The starting nanobody covers an exposed helix and neighbouring loops on acylphosphatase from Bacillota, a surface that mixes aromatic rings, arginines and accessible backbone.

Target sequence: MITLQLNVYGFVQGVGFRFFTQRLADSYGDLTGFVKNEMDGSVTIEVRGPKQSVMKFVEDVKRSPAPSGHVDRVSITEIVDEKSYNGFKVIGY

Starting nanobody: QVQLQESGGGLVQAGGSLRLSCAVSGSTFIFDFMGWYRQAPGKQREFVASISKSGKAGYRDSVKGRFTISRDNAKNTVYLQMNSLKPEDTAVYYCNAIRYLRPGSGRPNNYWGQGTQVTVSS

The two are predicted to dock like this:
Amino acid sequence: MITLQLNVYGFVQGVGFRFFTQRLADSYGDLTGFVKNEMDGSVTIEVRGPKQSVMKFVEDVKRSPAPSGHVDRVSITEIVDEKSYNGFKVIGY
Amino acid sequence: QVQLQESGGGLVQAGGSLRLSCAVSGSTFIFDFMGWYRQAPGKQREFVASISKSGKAGYRDSVKGRFTISRDNAKNTVYLQMNSLKPEDTAVYYCNAIRYLRPGSGRPNNYWGQGTQVTVSS
């Protein structure tokens, strides 16, 4: 089990990115976390699950879950502290 | 040849309602996602709502509680019920259908309608 924070940059707001990210995460069956719009136009994802599932999810995010979106860059930080989430949720706004 | 045809647009006063429909022809395929986008003059096309083949729906925050997306897989049709309409909802509304080709990573097939005008007067 690993937990990653992804900071996602590109054309990622107003294109359904959070919805499609949630659908992608749920399709794995073993991922929890959230996806959130940021005020600077970027998207933050926190994702927890088995390392294999999490790393595949990261690669799918880089290709943009939203067909009308585009991902330019993803910054990845491991969260070493134990966190728990209830499902995979869309947060804010 | 897959074709998407929107209907149900028009002129309505603020606070009113419209129901958009989009029928798919040229295929019996049940798309992974069907949805609605909109574009006002001089603005980028923006996401409004999408619904998965299993019925999971998502909305643009500014339309949550006012708009409801639904689909009828047997009729290959998606609907957008728009209530409590505001002048800022004025736009051309485009139907969208998405099919993922598996296995592997290729880009999904992404189909668009020609759009239907929605105009909300104050």

Numbering is sequential along each chain, with no antibody scheme. Binder Phe33 lies against target Phe19, Phe20 and Arg23, while binder Ile98 and Pro108 meet target Pro67. In the binder's framework, Phe47 forms a backbone hydrogen bond with target Gly14, and Asp61 a salt bridge with target Arg18.

All structures and binding outcomes here are computed, not measured. Each trial changes the reference, meaning the best binder so far.

## Trial 1

Ser50Asn alters a CDR2 residue resting on target Phe19, and Ser105Lys a CDR3 residue grazing target Arg63. In silico, the pair should sharply lower affinity, and the reference stays. No reliable pose emerges, so contacts cannot explain the loss.

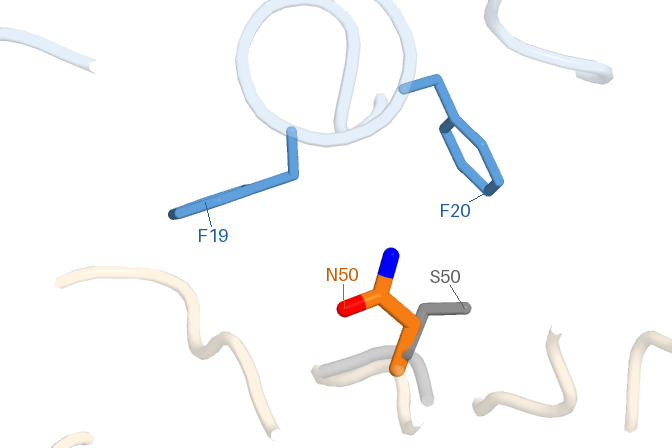
Ser50Asn beside target Phe19 and Phe20, with the old side chain gray, the new one orange and target residues blue. These views use one predicted model apiece and draw its polar contacts as dashes; some don't hold up in repeat predictions, and the text doesn't count them.

## Trial 2

Phe33Met replaces the CDR1 ring touching target Phe19, Phe20 and Arg23, while Ser50Tyr enlarges the residue on Phe19. The predicted verdict is strongly destabilizing for binding, so neither is kept. The binder's placement is uncertain; tyrosine may simply lack room.

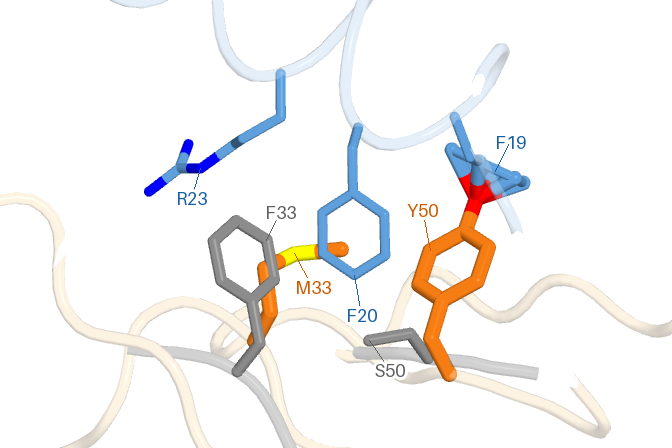
Phe33Met and Ser50Tyr with target Phe19, Phe20 and Arg23.

## Trial 3

In CDR3, Ile98Ser shortens a side chain against target Phe20 and Pro67, and Asn110Trp enlarges one brushing target Pro67 and Ser68. The variant is expected to bind far worse and is dropped. No dependable complex is modelled; lost hydrophobic packing or crowding by tryptophan could be responsible.

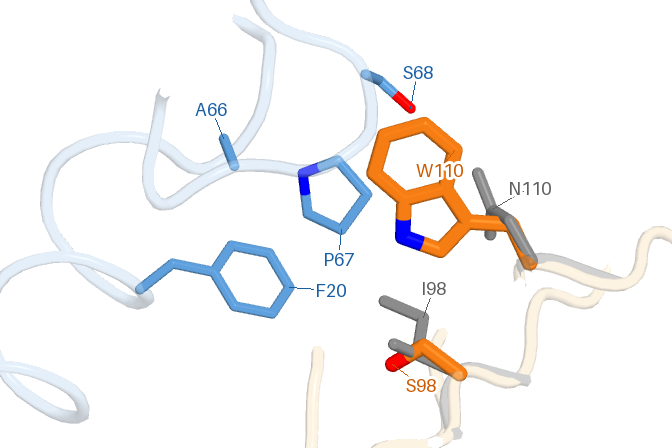
Ile98Ser and Asn110Trp overlaid on the earlier pose, with target Phe20, Ala66, Pro67 and Ser68.

## Trial 4

Phe33Gln puts an amide where the ring meets target Phe19, Phe20 and Arg23, and Ser50Lys puts a charge beside Phe19. On this prediction, binding would be much weaker, and the reference stands. The pose is unresolved, but long polar groups plausibly suit this aromatic patch poorly.

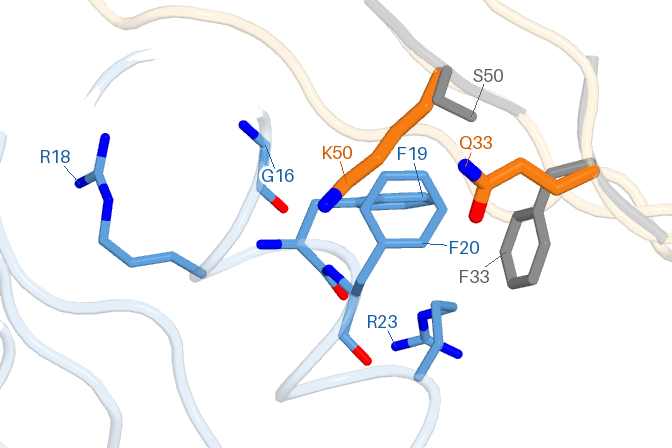
Phe33Gln and Ser50Lys overlaid on the earlier pose, with target Gly16, Arg18, Phe19, Phe20 and Arg23.

## Trial 5

Phe33Leu and Ser50Val make the same two contacts around target Phe19 aliphatic. Calculations indicate that they strongly disfavor complex formation, and both are discarded. There is no trustworthy pose to inspect, though hydrophobicity alone appears insufficient.

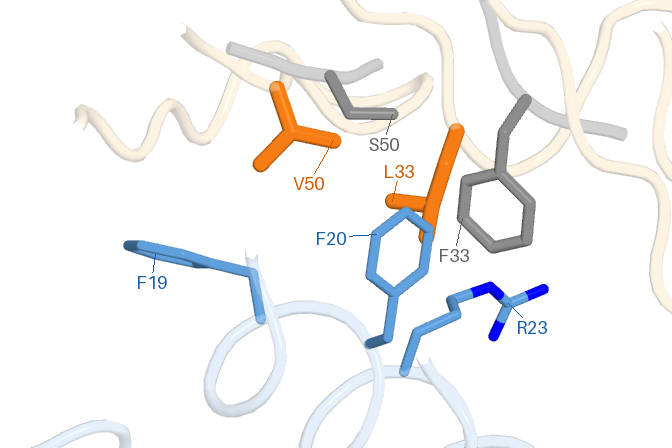
Phe33Leu and Ser50Val with target Phe19, Phe20 and Arg23.

## Trial 6

Ser54Asp adds a charge at a CDR2 position without lasting target contact, and Tyr100Leu replaces a CDR3 ring skimming target Pro65. With these changes, the reference is predicted to be outperformed, and both carry forward. Neither new residue touches the target consistently, leaving the gain unexplained by contacts.

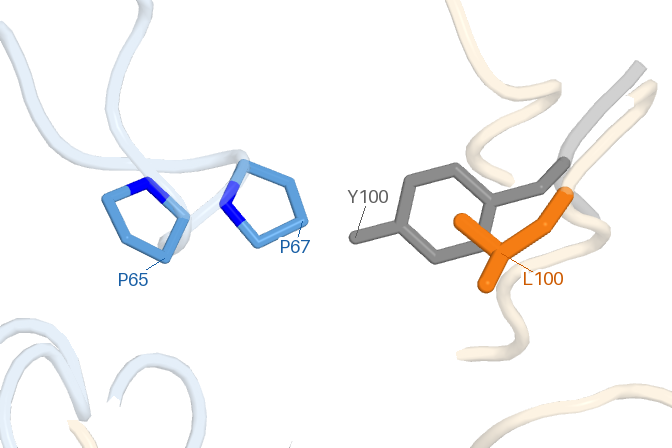
Tyr100Leu with target Pro65 and Pro67.

## Trial 7

Phe33Ile swaps the ring on target Phe19, Phe20 and Arg23 for a branched chain, and Ser50Gly removes the side chain against Phe19. In silico, the pair should greatly raise affinity, and the variant becomes the reference.

Binder Ile33 keeps all three partners, Gly50 only grazes target Phe19, and binder Leu101 now reaches target Arg23. Less bulk may let the helix settle more comfortably, consistent with the losses accompanying every larger residue at 50. Neither change can be credited alone.

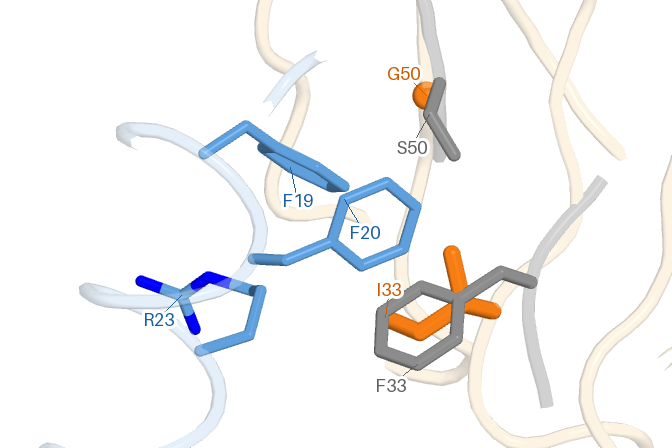
Phe33Ile and Ser50Gly with target Phe19, Phe20 and Arg23.

## Trial 8

In CDR3, Asn96Leu replaces an amide lightly touching target Pro67, and Ile98Thr trims the residue against target Phe20 and Pro67. The computed verdict is stabilizing for binding, and both join the reference.

Leu96 now sits against Pro67, while Thr98 keeps only Phe20. Binder Tyr37 gains a hydrogen bond to the backbone of target Val15, binder Leu100 meets target Arg23, and binder Leu101 shifts from that arginine to target Asp60. Leucine probably suits the nonpolar proline ring better than an amide does.

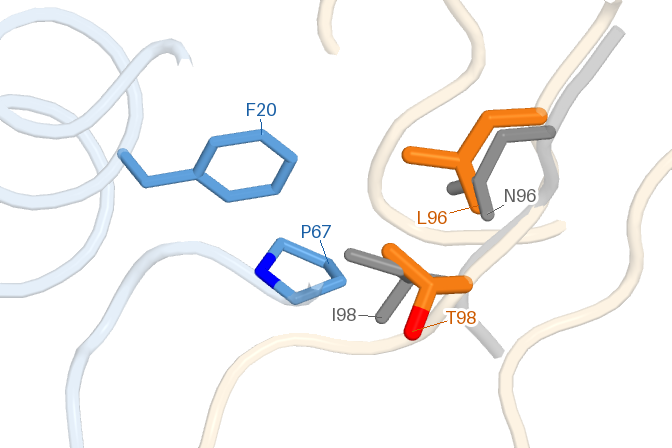
Asn96Leu and Ile98Thr with target Phe20 and Pro67.

## Trial 9

Leu100Ile reshapes the CDR3 contact with target Arg23, and Pro103Ala removes a ring resting on target Tyr28 and Lys56. The variant is expected to bind about equally and is not adopted.

Ile100 adds target Leu24, and Ala103 trades Tyr28 for a backbone hydrogen bond to target Asp60. Binder Arg102 also bonds to the backbone of target Ser27. These gains may merely offset the proline's lost packing and rigidity.

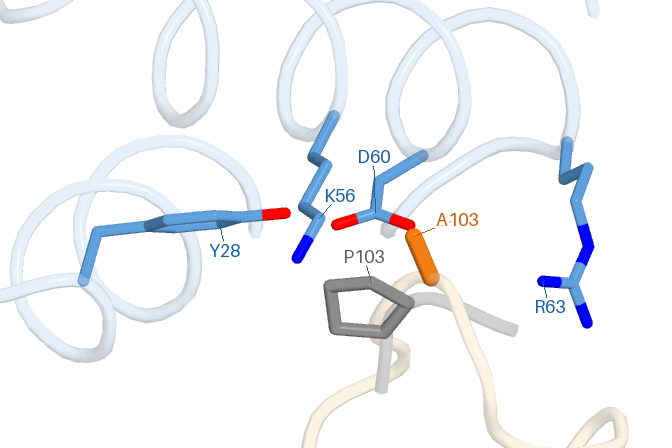
Pro103Ala with target Tyr28, Lys56, Asp60 and Arg63.

## Trial 10

Gly50Ser and Leu96Asn restore starting residues where glycine grazes target Phe19 and leucine covers target Pro67. On this prediction, binding would be much weaker, so the reference holds.

Both restored residues lie against those partners, and binder Leu100 and Trp112 gain contacts. However, the binder loses Tyr37's hydrogen bond, Phe47's contact with target Phe19 and Leu101's with target Asp60. This suggests a less favorable seating despite the added contacts.

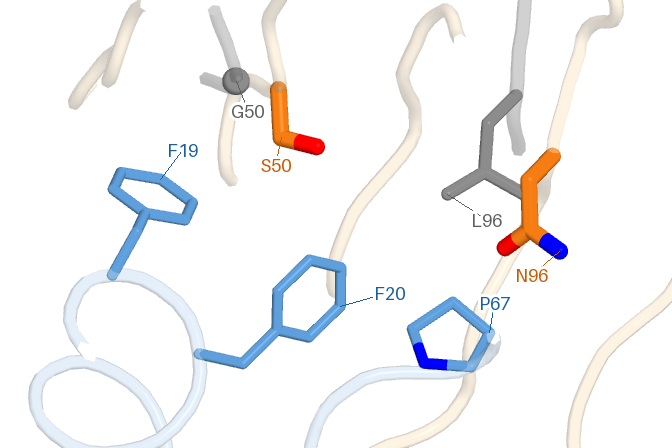
Gly50Ser and Leu96Asn with target Phe19, Phe20 and Pro67.

## Trial 11

Pro103Ser changes the CDR3 residue on target Tyr28 and Lys56, and Asn110Ile one now lying against target Pro67. Calculations indicate a roughly neutral effect on complex formation, and neither is kept. Ser103 retains only target Lys56, and Ile110 stays on Pro67, suggesting some tolerance at both positions.

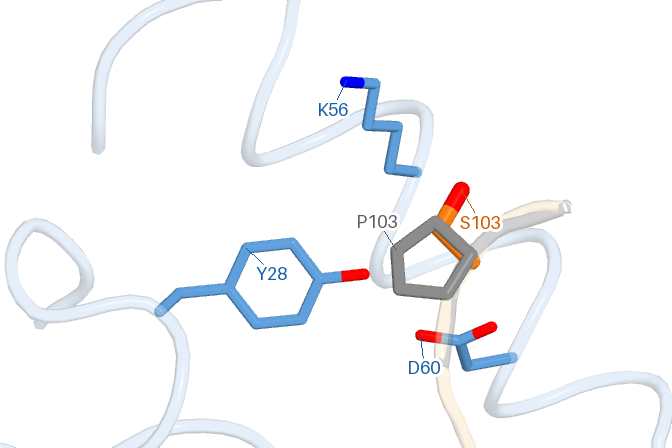
Pro103Ser with target Tyr28, Lys56 and Asp60.

## Trial 12

Leu96Asn and Asn110Gly alter two CDR3 contacts with target Pro67. If they go ahead, the reference is predicted to be by far the better binder, so it stays.

Asn96 only brushes the proline, and Gly110 has no stable contact. Binder Tyr37 loses its hydrogen bond, and binder Leu101 and Arg102 lose interactions with target Arg63. Uncovering Pro67 may loosen the wider interface.

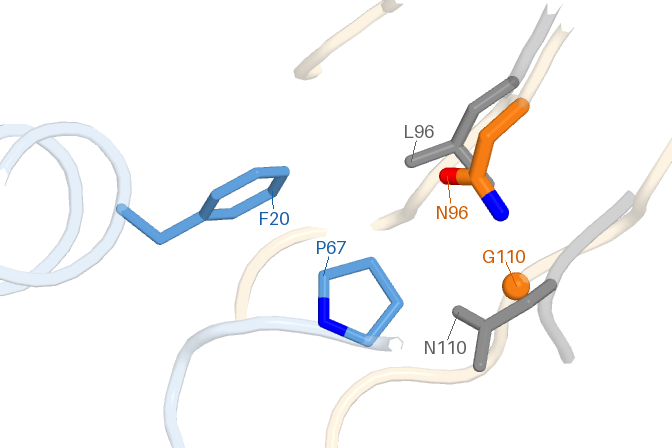
Leu96Asn and Asn110Gly with target Phe20 and Pro67.

## Trial 13

Ala57Ile enlarges a CDR2 residue grazing target Phe19, and Ser105Thr branches a CDR3 residue whose backbone bonds to target Arg63. In silico, affinity should hardly alter, and the reference is retained.

Ile57 remains marginal, and Thr105 loses the bond. Target Phe20 passes from binder Thr98 to Leu96, and target Arg23 from binder Leu100 to Leu101, so neighbours may compensate for one another.

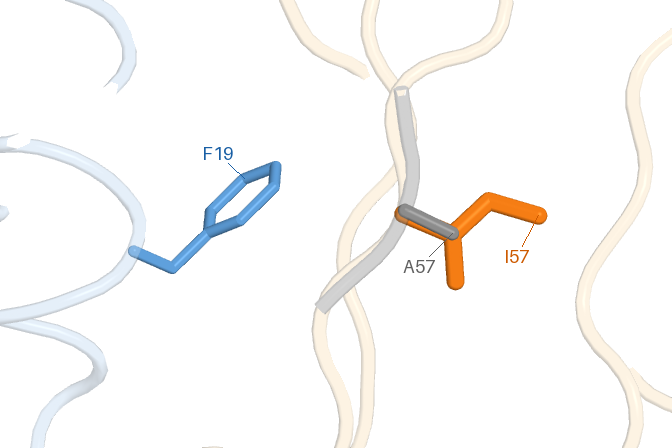
Ala57Ile with target Phe19.

## Trial 14

Ile33Phe restores the CDR1 ring where isoleucine meets target Phe19, Phe20 and Arg23, and Leu101Phe enlarges the CDR3 contact with target Asp60 and Arg63. The modelled verdict is strongly destabilizing for binding, and both are dropped.

Phe33 misses Arg23, Phe101 keeps both partners, and binder Arg102 loses its backbone bond to Arg63. Either ring could be too bulky for this arrangement.

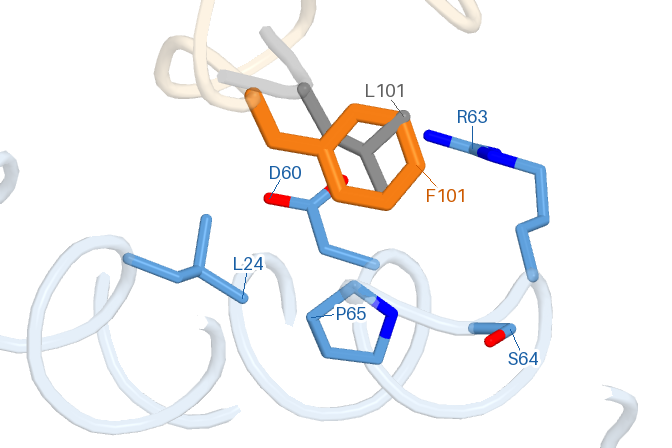
Leu101Phe with target Leu24, Asp60, Arg63, Ser64 and Pro65.

## Trial 15

Ile33Val shortens the side chain on target Phe19, Phe20 and Arg23, and Leu100Glu makes the CDR3 contact with Arg23 acidic. The variant is expected to bind far worse and is set aside. With no credible pose, there is no evidence of a salt bridge; reduced packing or a partly buried charge might explain the loss.

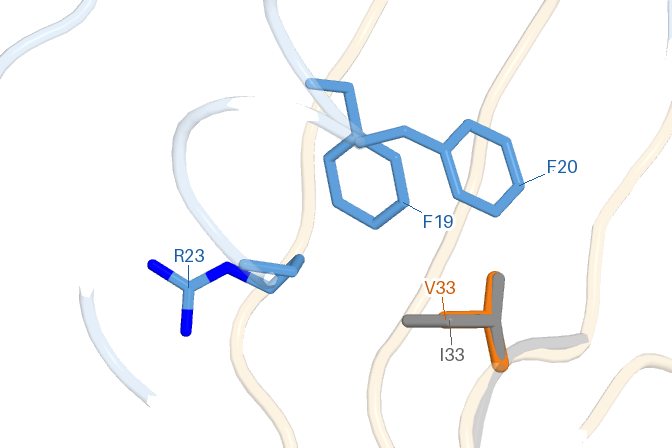
Ile33Val overlaid on the earlier pose, with target Phe19, Phe20 and Arg23.

## Trial 16

Ala57Ile, at the edge of target Phe19, comes with Arg107Tyr, which replaces a CDR3 residue hydrogen-bonded to the backbone of target Arg63 and Ser64. On this prediction, binding would be weaker, and the reference stands.

Ile57 still only skims Phe19, Tyr107 makes no lasting contact, and binder residues 101 to 103 each lose an interaction. Since Ala57Ile is tolerated in trial 13, losing the arginine's hold on the backbone is the likelier cause.

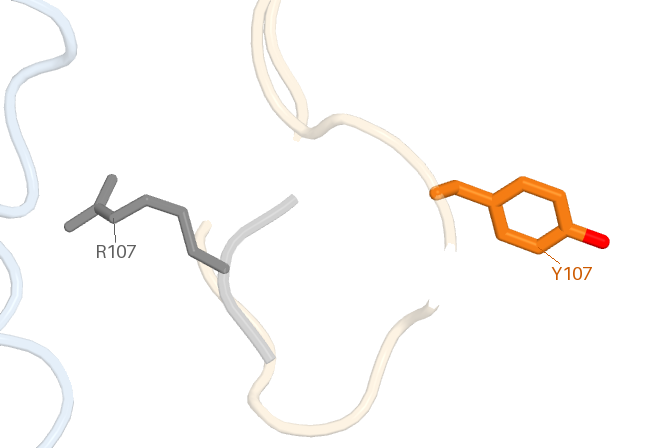
Arg107Tyr, with the old binder overlaid on the new pose and no target residue near enough to draw.

## What the target wants

The best design comes from trial 8 and is predicted to bind far better than the start, with a confidently modelled interface. It carries Phe33Ile, Ser50Gly, Ser54Asp, Asn96Leu, Ile98Thr and Tyr100Leu.

Final sequence: QVQLQESGGGLVQAGGSLRLSCAVSGSTFIFDIMGWYRQAPGKQREFVAGISKDGKAGYRDSVKGRFTISRDNAKNTVYLQMNSLKPEDTAVYYCLATRLLRPGSGRPNNYWGQGTQVTVSS

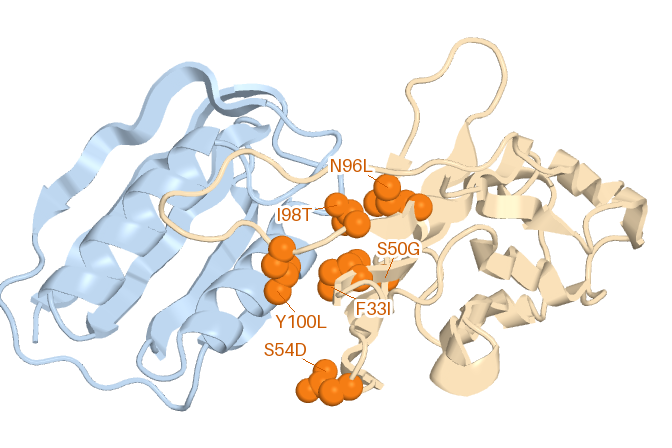
The final complex, with the target pale blue, the binder pale orange and side chains that differ from the start as orange spheres.

Over target Phe19, Phe20 and Arg23, the predictions favor a compact, mostly nonpolar binder surface: isoleucine at 33 paired with glycine at 50, supported by Thr98 and Leu100. At target Pro67 they favor binder Leu96 and a side chain at 110, where asparagine and isoleucine both appear acceptable. Binder Tyr37, Phe47 and Arg107 supply hydrogen bonds to the target's backbone, although the first two are never varied. Binder positions 57, 103 and 105 appear more forgiving.

The predictions argue against larger residues at binder position 50, asparagine at 96 and tyrosine at 107. Rings at 33 or 101 and an acid at 100 also warrant caution. Because every change is tested in a pair, these single-position preferences remain inferences.